Fitting a nanobody to a helical face of a phage tail protein

How does a binder hold a surface that is both oily and charged? Our target is a phage tail protein from Chromobacterium, possibly a single domain of it, and its largely helical site mixes aromatic side chains with acids and bases. A nanobody has to cover nonpolar surface there without stranding a charge away from water. Every structure and binding outcome that follows is a model's prediction, and none is a measurement.

The target sequence is: MNQTVKLTSAITLNGVKTDTMTMREPTVGDQLSARKVAGADDGEYELHMFASVLGCAPSDLHQLTMFDYAELQKAWFRLVSRDESAGGEPR

The starting nanobody is: QVQLVESGGGLVQAGGSLRLSCAASGNDFSMKLVGWYRQTPGSQRELVATIEILGSSDAGNTNYVDSVKGRFTISGDNAKNTVYLQMSSLKPEDTAVYYCNLKAMKAGRLELYDYWGQGTQVTVSS

Residues are numbered sequentially along each chain, with no antibody scheme. Each candidate makes one or more swaps in the parent, the best nanobody so far, and is compared with it.

We begin with L54Y in CDR2, and predicted binding is essentially unchanged. Tyrosine lies against the target's Lys74 and Phe77, just as leucine does, so the ring finds no new partner. Small contacts elsewhere come and go, and we keep the parent.

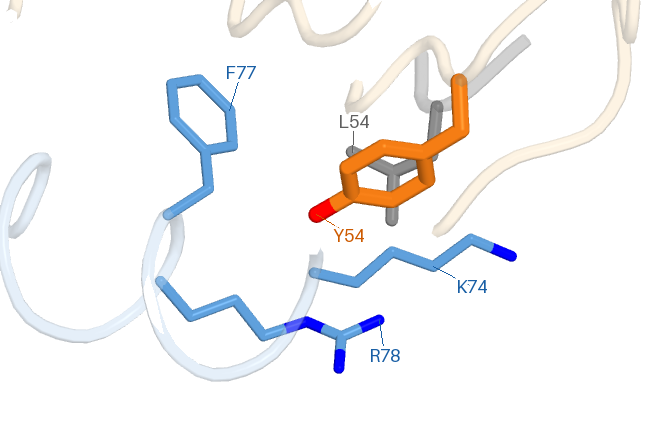
L54Y beside target Lys74, Phe77 and Arg78, with the old side chain gray, the new one orange and target residues blue. Dashes in these pictures mark polar contacts in a single prediction; the text goes by what most predictions agree on, which may be fewer bonds.

A107P, in CDR3, ranks about level with the parent. Proline restricts the backbone, but neither it nor alanine makes steady contact with the target. The swap is set aside.

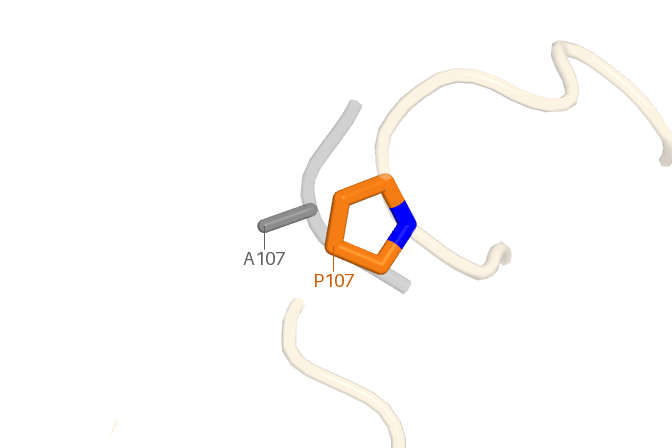
A107P, with no target residue near enough to be drawn.

Next come K103D, R109Y and L112Y together in CDR3, and the predicted loss is large. In the parent, Lys103 touches target Ser81, Arg109 forms a salt bridge with target Asp42, and Leu112 covers target Phe77, Val80 and Ser81. The candidate cannot be placed reliably on the target, and we cannot say which swap is responsible.

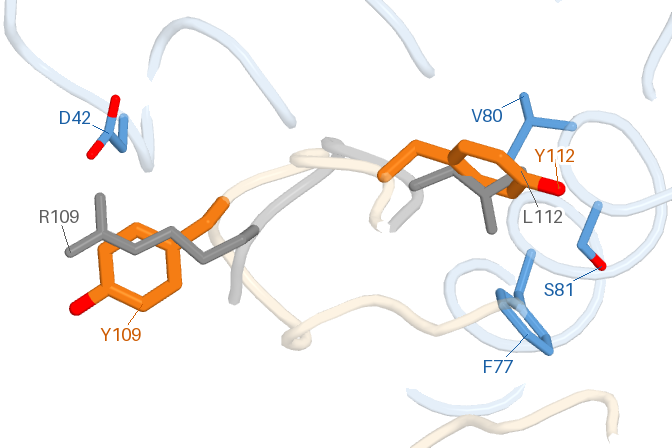
L112Y and R109Y with target Asp42, Phe77, Val80 and Ser81.

With L33S in CDR1, predicted affinity decreases sharply. The binder's Leu33 rests on target Phe77, and with serine no trustworthy binding mode emerges. A small polar group is probably poor cover for that aromatic ring.

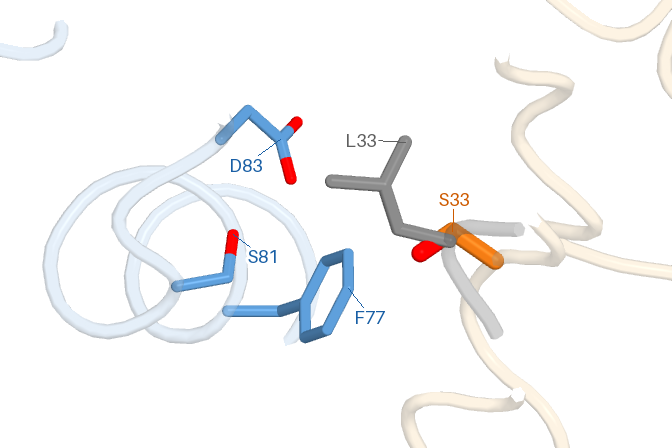
L33S with target Phe77, Ser81 and Asp83.

G108H, in CDR3, leaves the ranking about where it was. Glycine only grazes target Glu46, whereas histidine meets Asp42 and Glu46 and hydrogen-bonds to the latter through both backbone and side chain. Those bonds may only repay the cost of displacing water, and the parent stays.

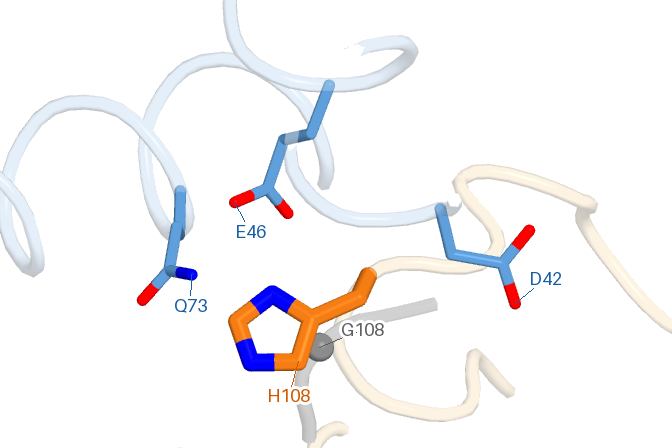
G108H with target Asp42, Glu46 and Gln73.

The combination of E52S, L54A and R109S ranks far worse. It removes the salt bridge from binder Glu52 to target Arg78, trims the leucine lying on target Lys74 and Phe77, and drops the bridge to target Asp42. No dependable complex is predicted, and the three effects cannot be separated.

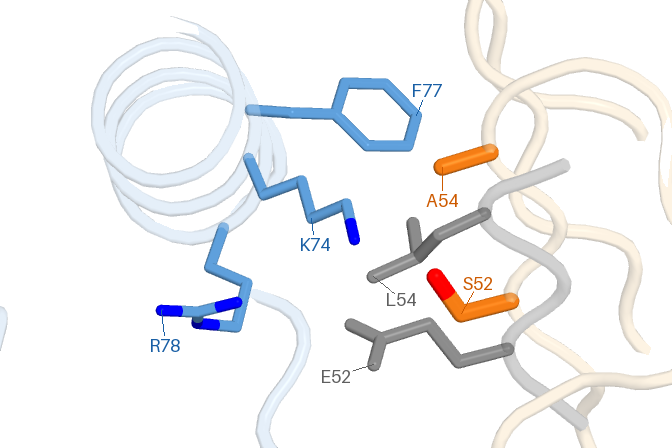
E52S and L54A with target Lys74, Phe77 and Arg78.

For E52N, K103G and L110P together, predicted binding is much weaker. Besides giving up the charge facing target Arg78 and the side chain on Ser81, this replaces the binder's Leu110, which nestles among target Tyr45, Glu46, Met49, Phe50 and Trp76. Again the binding mode is uncertain, and any of the three could contribute.

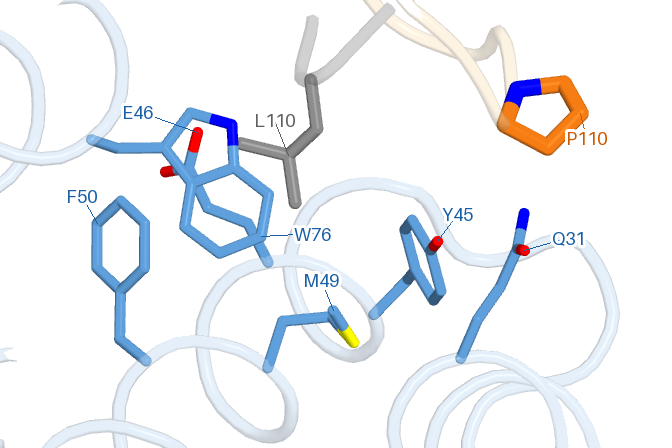
L110P, overlaid on the earlier design's pose, with target Gln31, Tyr45, Glu46, Met49, Phe50 and Trp76.

Now take L54Y, G108H and R109S together, which give a predicted gain. The binder's Tyr54 keeps leucine's partners, His108 touches target Asp42 and hydrogen-bonds to Glu46, and Ser109 sits against Asp42 in place of the salt bridge. Binder Leu112 loses touch with target Ser81. The first two swaps were each neutral alone and the third has no solo test, so the credit goes to the set. All three enter the new parent.

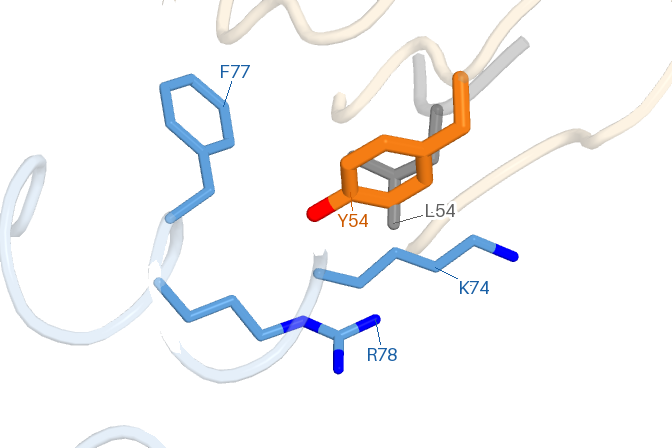
L54Y with target Lys74, Phe77 and Arg78.

On this background we try A107P again, and it ranks better. Alanine and proline both merely brush target Glu46 and Gln73, and binder Met31 loses its contact with target Lys74, so the contacts do not explain the result. Perhaps proline steadies a loop shape that matters once His108 and Ser109 are present. Pro107 is carried forward.

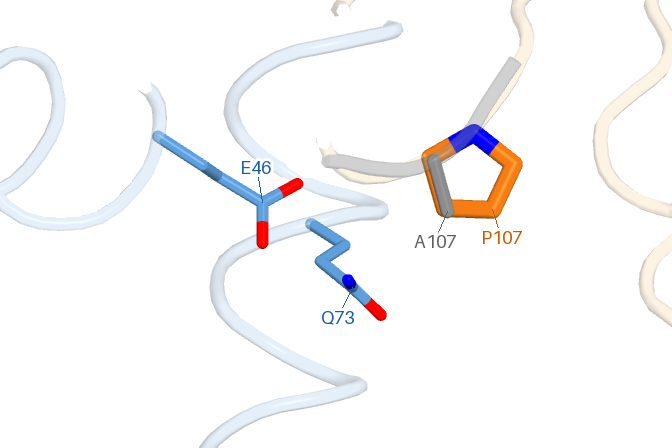
A107P with target Glu46 and Gln73.

E52S by itself, in CDR2, is inferior by the score. The salt bridge to target Arg78 disappears, serine hydrogen-bonds to target Asp83, and the nanobody shifts. Several contacts form elsewhere, while binder Ser109 leaves target Asp42. The new contacts apparently cannot replace the charge pair, so Glu52 stays.

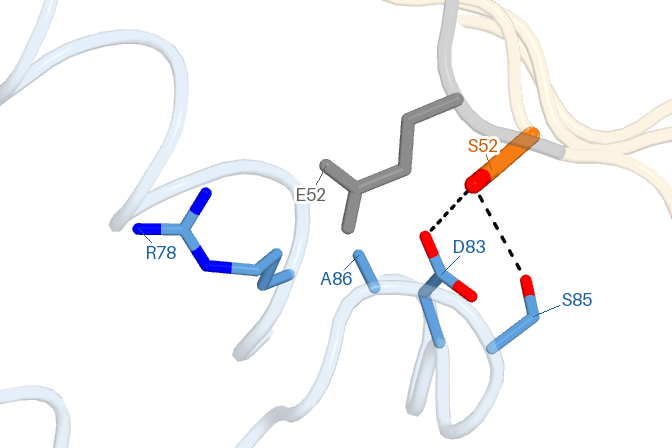
E52S with target Arg78, Asp83, Ser85 and Ala86.

M31E, in CDR1, brings a large predicted loss. Methionine spans target Gln73 and Phe77, while glutamate keeps only Phe77. A carboxylate beside that ring probably sheds water for little return, and a new hydrogen bond from binder Tyr54 to target Arg78 does not rescue it.

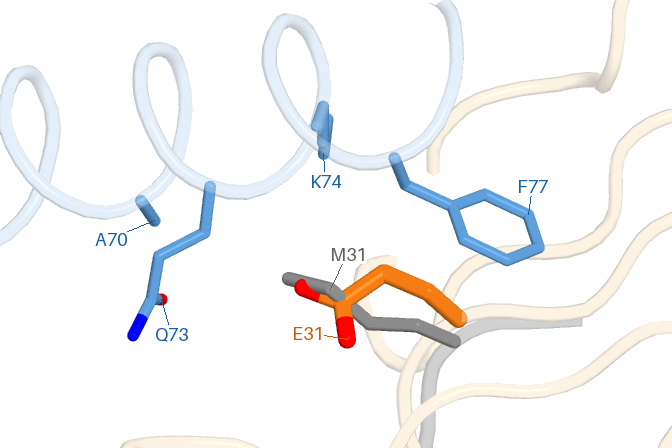
M31E with target Ala70, Gln73, Lys74 and Phe77.

With Y54E, predicted binding is far weaker. Glutamate makes a salt bridge with target Lys74 but abandons Phe77, which both tyrosine and leucine reach. Covering the ring seems to be worth more at this position than pairing with the lysine.

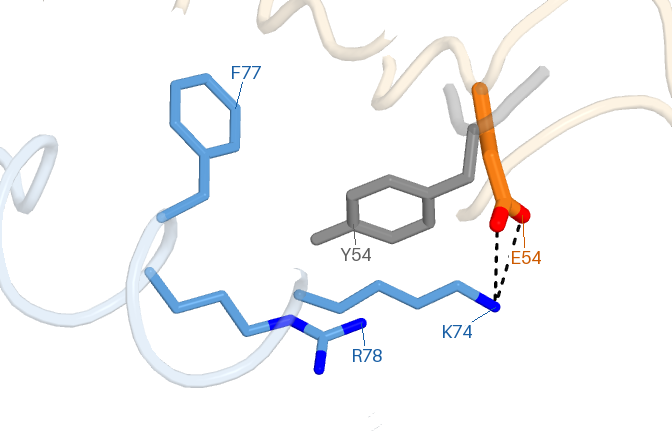
Y54E with target Lys74, Phe77 and Arg78.

Combining M31E, K32Y and K103L ranks far below the parent. Glu31 now touches target Lys74 instead of Gln73 and Phe77, and binder Tyr54 also comes off Phe77. Tyr32 skims that ring no more than lysine did, and Leu103 retains the contact with target Ser81. M31E could account for the drop, given its result alone, which leaves the other two swaps unresolved.

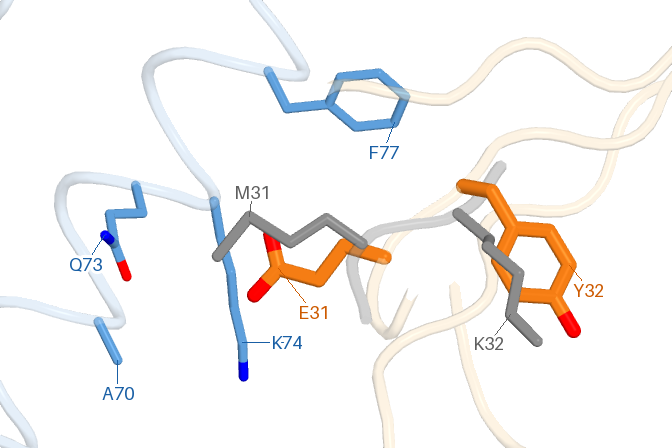
M31E and K32Y with target Ala70, Gln73, Lys74 and Phe77.

When L112Y is made alone, predicted affinity increases. In this parent the leucine reaches only target Val80, whereas tyrosine extends across Phe77, Val80 and Ser81, and binder Met31 regains target Lys74. The broad ring probably fills this stretch better, although its earlier appearance alongside K103D and R109Y gave no sign of that. Tyr112 joins the parent.

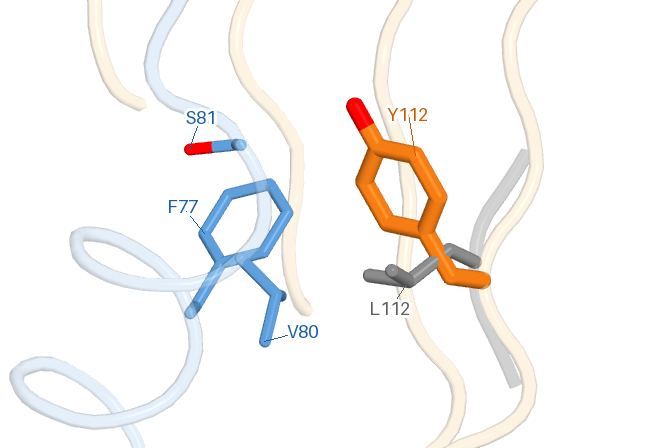
L112Y with target Phe77, Val80 and Ser81.

L110P on its own is markedly inferior by the score. Proline touches target Asp42 and Tyr45 but loses Glu46, Met49, Phe50 and Trp76. Its neighbors His108 and Ser109 let go of Asp42, and the histidine picks up target Tyr69 and Gln73. Proline is probably too short for the hydrophobic pocket, and it may also bend the loop.

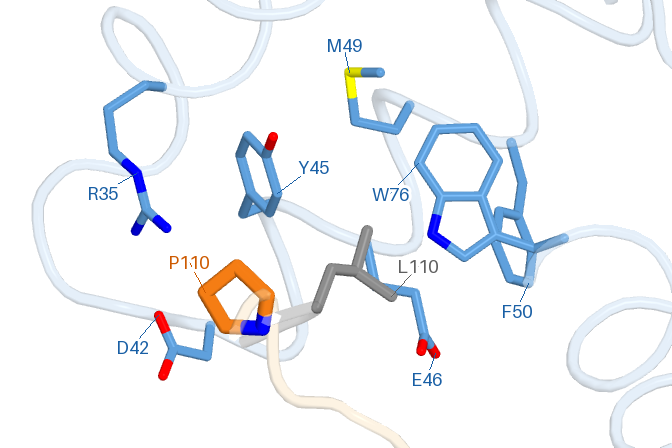
L110P with target Arg35, Asp42, Tyr45, Glu46, Met49, Phe50 and Trp76.

S109D produces a steep predicted loss. Aspartate touches target Asp42 as serine does, but now two negative charges sit close together. Repulsion is the likely cause, since both arginine and serine are accommodated here. The parent is retained.

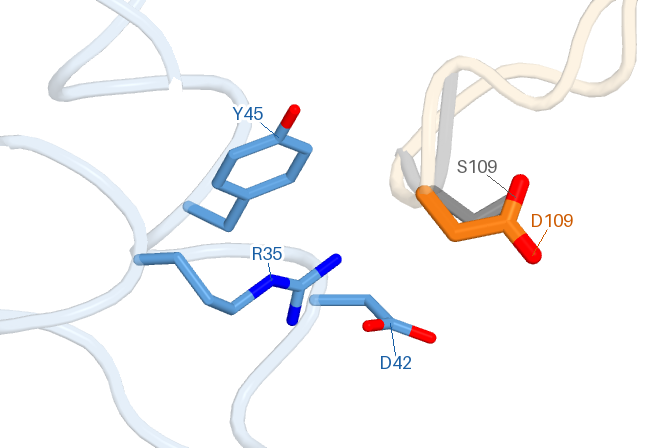
S109D with target Arg35, Asp42 and Tyr45.

The best design overall therefore carries L54Y, A107P, G108H, R109S and L112Y. It ranks far better than the start, and its interface is predicted with confidence.

Its sequence is: QVQLVESGGGLVQAGGSLRLSCAASGNDFSMKLVGWYRQTPGSQRELVATIEIYGSSDAGNTNYVDSVKGRFTISGDNAKNTVYLQMSSLKPEDTAVYYCNLKAMKPHSLEYYDYWGQGTQVTVSS

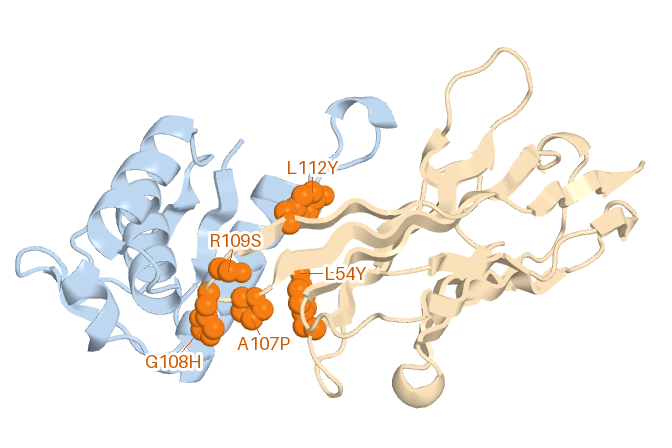
The whole final complex, with the target pale blue, the binder pale orange and side chains that differ from the start as orange spheres.

So what does this target want? The predictions favor generous nonpolar cover around its Phe77, with methionine at binder position 31, leucine at 33, tyrosine or leucine at 54 and tyrosine at 112. They also favor leucine at 110, reaching into the pocket lined by target Tyr45, Met49, Phe50 and Trp76. Binder Met105, against target Trp76 and Phe77, belongs to this core too, though it was never varied.

Around that core, the predictions favor glutamate at binder position 52, which in the final model bridges to target Arg78 and Arg91. Facing target Asp42 and Glu46, they favor Pro107, His108 and Ser109, a loop whose benefit appears only in combination. Binder Tyr37 hydrogen-bonds to target Asp83, Asp58 pairs with target Lys74, and Lys103 touches target Ser81, but none was tested alone.

The predictions argue against acids at binder positions 31, 54 and 109, serine at 33 or 52, and proline at 110. Above all, they favor keeping the target's aromatic rings covered, even when uncovering one would buy a salt bridge.